# Mutating a minibinder against the PhiH1 repressor-like protein

Target, the PhiH1 repressor-like protein (possibly a single domain of it): MRKPGDWMQNPTDERILEVLNTGLELGPSTIARNIDRHRTGVSRRLSVLTDYGLAKQVDDGYYAITDLGEQYLEGELDASELDESANGH

Starting design, an 88-residue minibinder: MKVVDVERETYELDLGDMSVTIEKIREKLESGEYRQKVIFILRFKPKGSDEEYTFQARGPDDPDWKEKIERFAELSARRVREEVERRQ

Predicted starting complex, target first:
């Protein structure tokens, strides 16, 4: 059972993570098309997901899921316990 | 550092209602090393449509890259199907 935090905006955030969980590095435009959302909104959510450590920016314009992001999708992480400095751990 | 050569590998998936061409691109740098990340270009062509839908991704050139890209292709095909339906 997934345990979202109040800072999350679901289902959008979870759908972003699910696309990234394919194991590839993806840009906001590709993700947005996949989940039928506007690119600008997806970019904002990617930034937030990165700040909380569920995603990471691996290059200019590319994102990947982190181990924490995988744990969240598996129900092994309580995202309410994270804060926006978790990326720096 | 400049890219001085590219290696391409192309294959196709038949999903029944559409075909997907997957191109894997490795970039060779002027140092003689390959860039660690490869580029994937996926082109979806639905049967009965003149339109082609293109997606781009990156990832490591690891042994399970086909599994990863095929999982992504299945996910993206769902979106392509929805778009084709809206246009009809």

The site on the target included helical residues Glu18, Val19, Asn21, Thr22, Thr30, Arg33 and Asn34, loop residues Gly23 to Leu26, Asp36 and Asp60, and strand residues Val58 and Tyr62. The starting binder met it mainly with strand 4 and helix 1, with Lys37 reaching over from strand 3.

All structures and outcomes here were computed by a prediction model, not measured. Each candidate was made from, and compared with, the best design so far, called the baseline.

## F72V

F72V was predicted to be very harmful. Phe72, on binder helix 1, had rested against the target's Thr22, Leu24, Leu26 and Thr30. With valine, the model could not place the binder reliably. Valine is probably too short to cover this largely nonpolar patch, and it is also less suited to a helix.

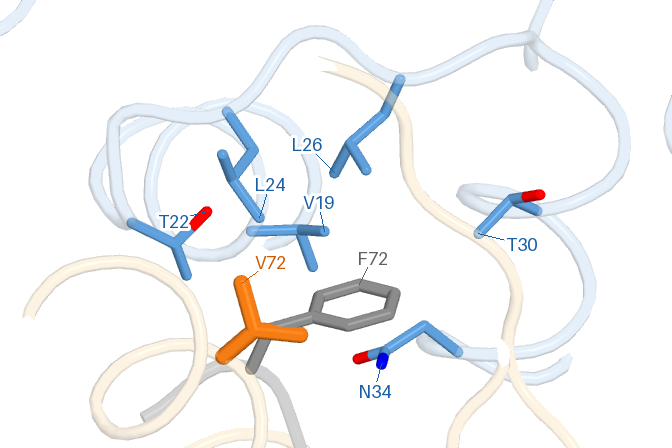
F72V near target Val19, Thr22, Leu24, Leu26, Thr30 and Asn34, with the old side chain gray, the new one orange and target residues blue. Only one of the repeated predictions is pictured each time, with dashes for its possible hydrogen bonds; the text follows the consensus of the predictions, so the two can differ.

## R58A

R58A was predicted to be harmless, and the baseline stood. On binder strand 4, Arg58 had formed salt bridges with target Glu25 and Asp59. Alanine lost them but kept the backbone hydrogen bond to Glu25 and the contact with Tyr62, while the binder's Lys37 picked up Asp59. The backbone pairing, which needs no particular side chain, seemed to matter more than the charge.

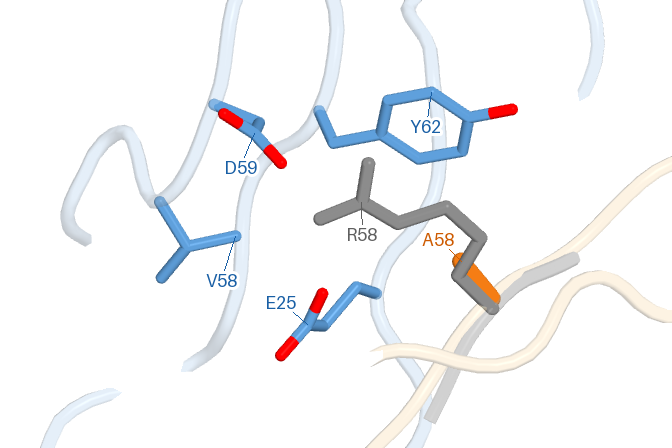
R58A with target Glu25, Val58, Asp59 and Tyr62.

## R58K + F72L

This pair came out level with the baseline and was not kept. Binder Lys58 retained the salt bridge to target Asp59 but not the one to Glu25. Leu72 still reached target Thr22, Leu24 and Leu26, and the binder's Phe55 took up the Thr30 contact it dropped. In this combination, a sizeable hydrophobic side chain apparently sufficed without an aromatic ring.

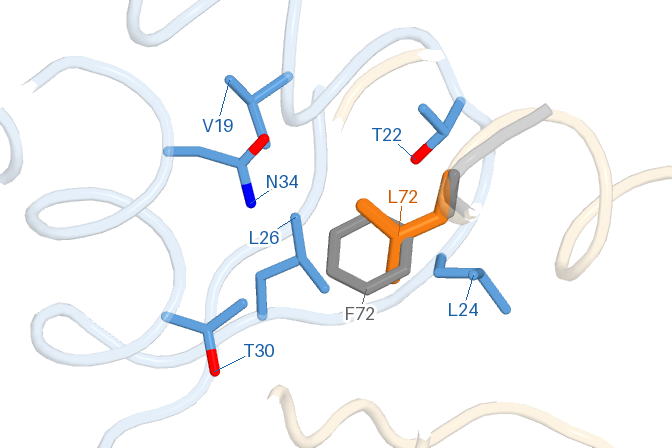
F72L among target Val19, Thr22, Leu24, Leu26, Thr30 and Asn34.

## F55V + K68H

By the score, this candidate was inferior. Phe55 on binder strand 4 had leaned on target Arg33, whereas valine only grazed Thr30. On helix 1, Lys68 had lain along target Gly23 and Leu24; histidine kept Leu24, lost Gly23 and hydrogen-bonded to the Thr22 backbone. The bond from binder Gln56 to target Tyr62 also disappeared. Either mutation could have been responsible.

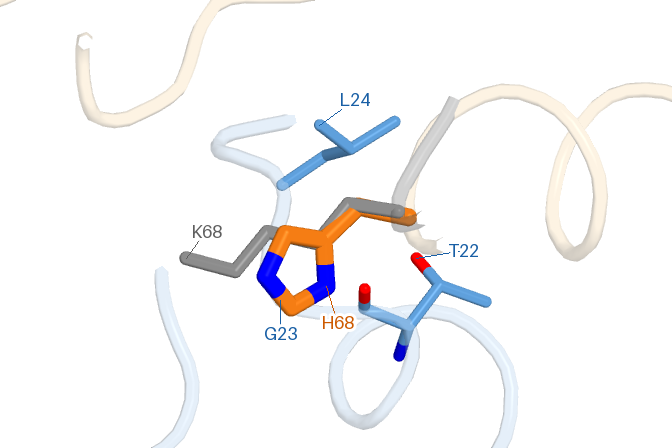
K68H beside target Thr22, Gly23 and Leu24.

## L75A

A strongly harmful effect was predicted for L75A. Leu75 on binder helix 1 had packed against target Val19 and Asn34, but alanine only brushed Thr22 and Asn34. The binder also lost its Gln56 bond to target Tyr62 and its Arg79 salt bridge to Asp36. Removing this much hydrophobic bulk probably left a gap and loosened the surrounding interface.

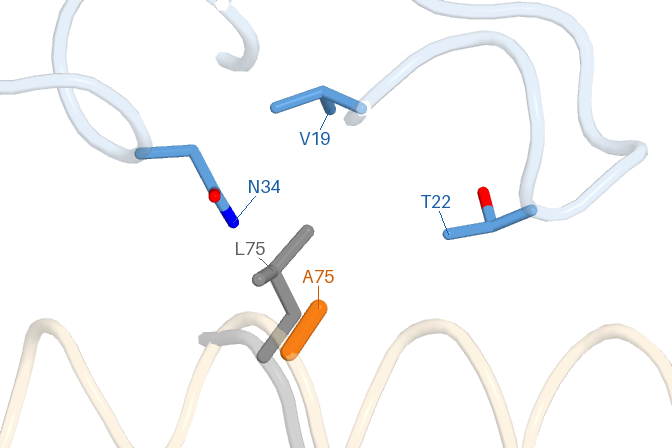
L75A facing target Val19, Thr22 and Asn34.

## R58A + R79Y

Together these were predicted to be harmless, with no gain to carry forward. Binder Ala58 again held its backbone bond to target Glu25. Arg79, farther along helix 1, had hydrogen-bonded to the target's Arg33 backbone, touched Asn34 and paired with Asp36. Tyrosine merely rested on Arg33. Neither arginine looked essential, although a new salt bridge from binder Lys37 to target Asp59 may have compensated.

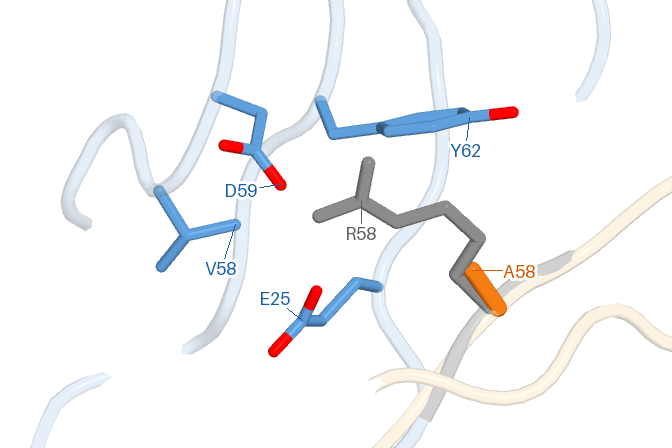
R58A alongside target Glu25, Val58, Asp59 and Tyr62.

## R58I + F72N

This combination was far inferior by the score. No dependable complex emerged, so there were no new contacts to inspect. A small polar asparagine at binder position 72 would be a poor partner for target Leu24 and Leu26, making it the likelier cause. However, Ile58 was not tested separately.

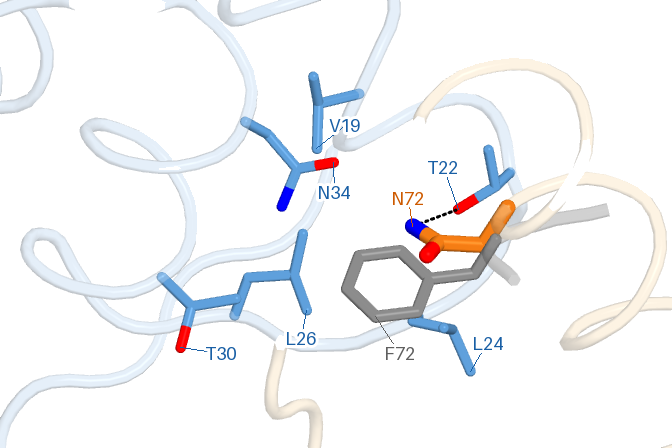
F72N near target Val19, Thr22, Leu24, Leu26, Thr30 and Asn34.

## G59T + L75I

The prediction for this pair was essentially unchanged, so the baseline stayed. Gly59 on binder strand 4 had no consistent target contact, while threonine reached Leu24. Binder Ile75 gave up leucine's firm packing and only skimmed target Glu18, Thr22 and Asn34, but binder Phe72 now reached Val19. Isoleucine may have preserved enough bulk to avoid the penalty seen with alanine.

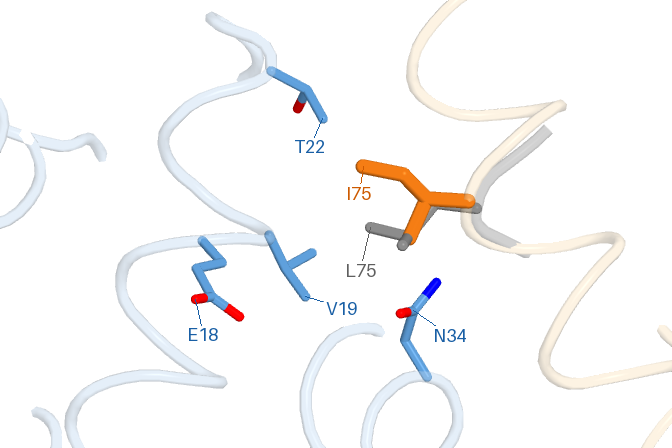
L75I with target Glu18, Val19, Thr22 and Asn34.

## Q56T + R58K

These strand 4 mutations were predicted to be harmless and were not adopted. Binder Thr56 kept the backbone-mediated bond to target Thr30 but lost glutamine's bond to Tyr62. Lys58 kept its backbone bond to target Glu25 while losing that salt bridge. Again, the strand tolerated side-chain losses with its backbone bonds intact.

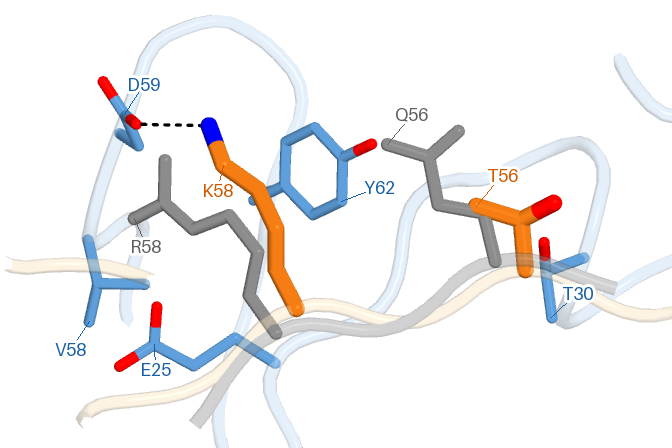
Q56T and R58K with target Glu25, Thr30, Val58, Asp59 and Tyr62.

## T54E + K68F

The model predicted this pair to be very harmful. Thr54 on binder strand 4 had made a backbone-mediated hydrogen bond to target Arg33, and Lys68 had covered Gly23 and Leu24. The mutant had no trustworthy docked position, leaving it unclear whether the added negative charge, the bulky ring or both were at fault.

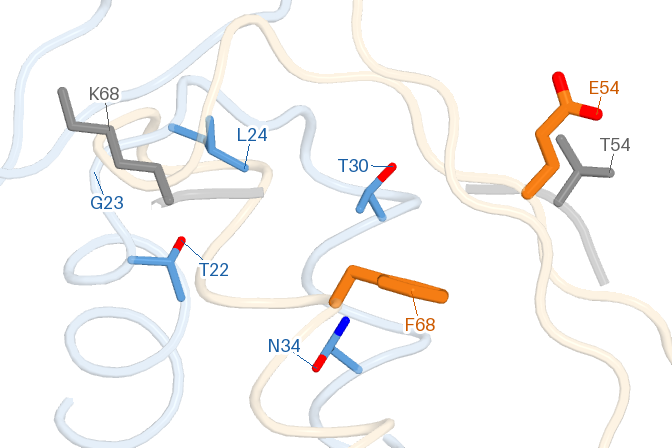
T54E and K68F laid onto the baseline's pose, with target Thr22, Gly23, Leu24, Thr30 and Asn34.

## K37R + S76T

This candidate was superior by the score and became the baseline. On binder strand 3, Arg37 packed and formed a salt bridge with target Glu25, just as lysine had. On helix 1, Thr76 kept serine's hydrogen bond to target Asn34. The contacts therefore did not explain the gain. Arginine's broader charged group or threonine's extra methyl might have improved the fit, but neither was isolated.

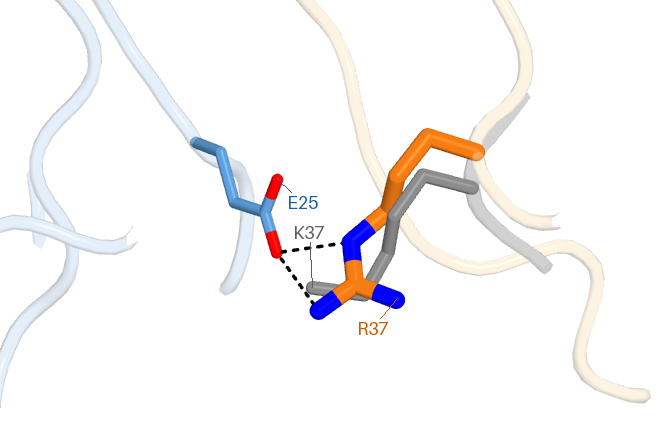
K37R next to target Glu25.

## F40V + L75Y

F40V + L75Y was predicted to be harmful. Phe40 on binder strand 3 had packed against target Leu24 in the new baseline, and valine hardly reached it. Binder Tyr75 added target Thr22 and Asn34 to leucine's Val19 contact. Meanwhile, binder Arg37 lost target Glu25, and binder Arg79 came near the like-charged target Arg15. Extra contacts at one position did not ensure a better design, though the blame could not be divided.

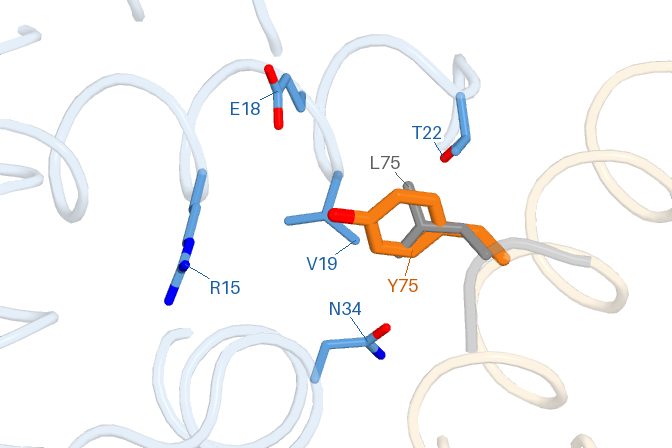
L75Y with target Arg15, Glu18, Val19, Thr22 and Asn34.

## R37K + I69M

The score placed this candidate far below the baseline. Restoring binder Lys37 preserved the salt bridge to target Glu25, and Met69 on helix 1 touched target Leu24 as isoleucine had. However, binder Arg71 and Phe72 both lost their packing against target Thr22. Methionine's longer, more flexible shape may have shifted the helix, but the reversion could also have contributed.

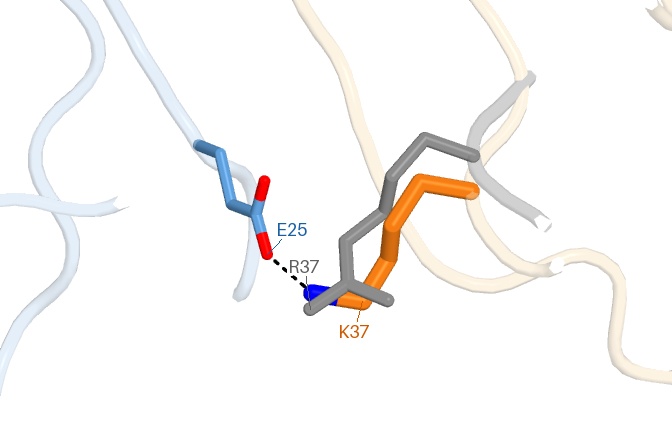
R37K beside target Glu25.

## K68F

On its own, K68F was predicted to be very harmful. The phenylalanine on binder helix 1 still touched target Leu24 but lost Gly23, as histidine had earlier. A slender, flexible lysine probably follows this target loop better than a rigid ring. This mutation could also have been enough to explain the outcome of T54E + K68F.

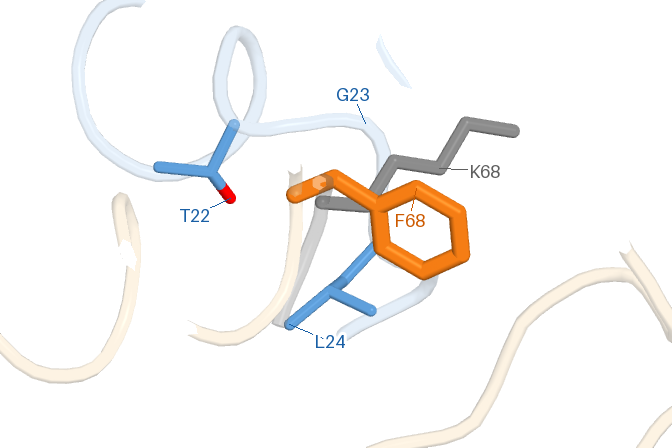
K68F against target Thr22, Gly23 and Leu24.

## Q56E

Q56E was predicted to be helpful and joined K37R + S76T in the baseline. Binder Gln56 had by then lost its hydrogen bond to target Tyr62. Glutamate restored it and kept the backbone-mediated bond to Thr30. A carboxylate is a good acceptor for a tyrosine hydroxyl, which plausibly outweighed the accompanying loss of the salt bridge between binder Arg58 and target Glu25.

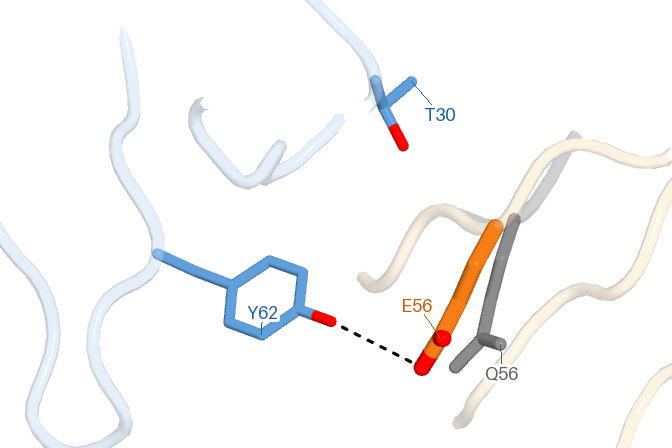
Q56E with target Thr30 and Tyr62.

## V6D + L75I

No real change was predicted for this pair, and it was set aside. Position 6, on binder strand 1, had no regular contact with the target as valine or aspartate. Binder Ile75 traded leucine's packing on target Val19 for light touches on Glu18, Val19, Thr22 and Asn34, again without an evident cost.

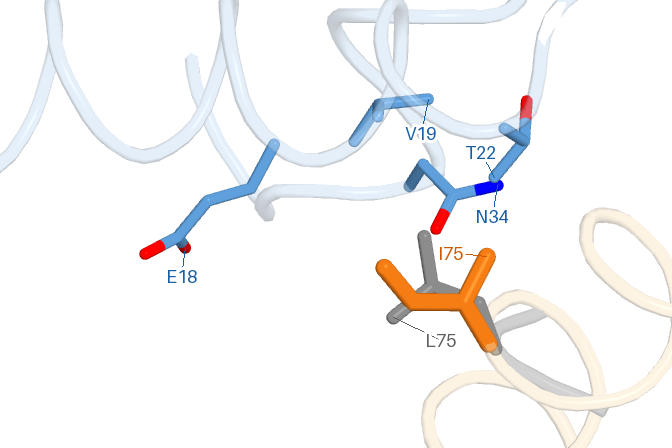
L75I opposite target Glu18, Val19, Thr22 and Asn34.

## G59T

Tested alone, G59T was inferior by the score. Binder Gly59 had only grazed target Glu25, whereas threonine packed on Leu24, and binder Arg58 regained its Glu25 salt bridge. These added contacts did not explain the decline. The earlier neutral result came with L75I on a different baseline, so the effect may depend on context.

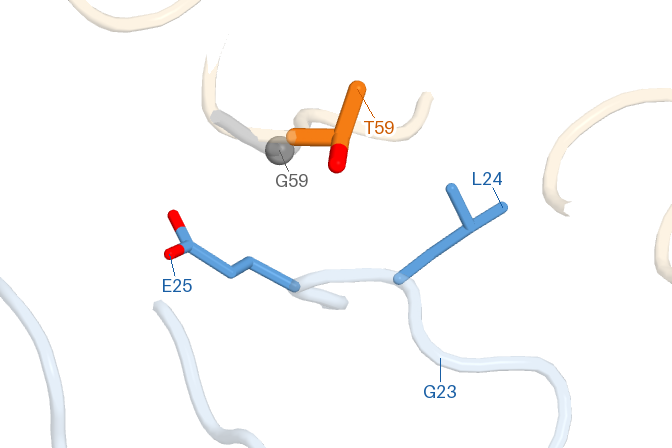
G59T near target Gly23, Leu24 and Glu25.

## R71K

R71K was predicted to be harmless, leaving the baseline in place. On binder helix 1, lysine still lay against target Thr22, but its hydrogen bond went to the backbone of Asn21 instead of Thr22. Either long, positive side chain seemed able to find a carbonyl at this end of the target helix.

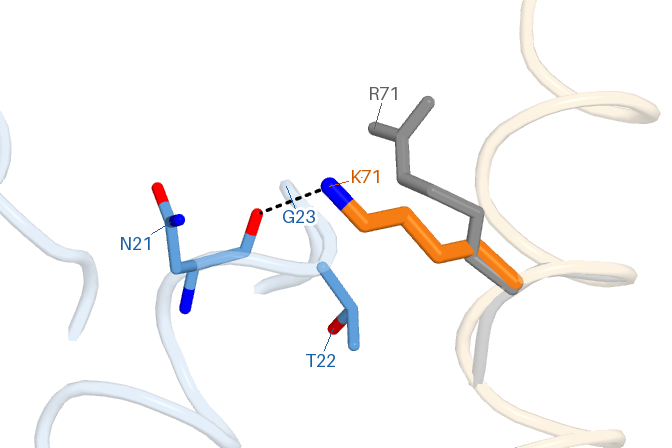
R71K with target Asn21, Thr22 and Gly23.

## V38A + L75I

This candidate roughly tied with the baseline and was not retained. Neither valine nor alanine at position 38, on binder strand 3, made lasting target contact. Binder Ile75 lost target Val19 and lightly touched Glu18, Thr22 and Asn34. That fitted the idea that suitable bulk here mattered more than any single contact.

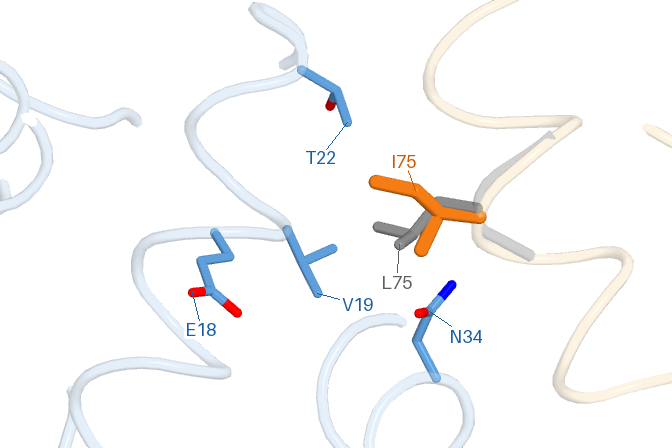
L75I beside target Glu18, Val19, Thr22 and Asn34.

## The final design

The best design carried K37R + Q56E + S76T. It was far superior to the start by the score, and its predicted interface was confident.

Final sequence: MKVVDVERETYELDLGDMSVTIEKIREKLESGEYRQRVIFILRFKPKGSDEEYTFEARGPDDPDWKEKIERFAELTARRVREEVERRQ

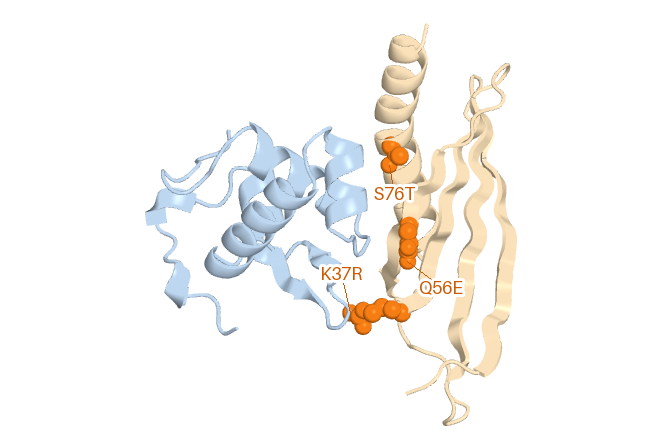
The final complex, with the target pale blue, the binder pale orange and side chains that differ from the start as orange spheres.

## What the target wants from a binder

The predictions favored hydrophobic coverage of target Val19, Thr22, Leu24, Leu26 and Thr30 by binder helix 1. Position 72 needed a large nonpolar side chain, phenylalanine or possibly leucine, and position 75 suited leucine or isoleucine. Lys68 and Ile69 were best left against the target's Gly23 and Leu24 loop, with arginine or lysine at 71.

Along binder strand 4, the models favored backbone-mediated bonds from positions 54, 56 and 58 to target Arg33, Thr30 and Glu25, plus a glutamate at 56 for Tyr62. Binder Arg37 and Thr76, facing target Glu25 and Asn34, were favored as a pair. The salt bridges from binder positions 58 and 79 appeared replaceable.

The clearest things to avoid in the binder were valine at 72, alanine at 75, phenylalanine at 68 and, on the final background, threonine at 59. Asn72, His68, Met69, Tyr75, Val40 and Val55 were also suspect, but each fared poorly only alongside another mutation.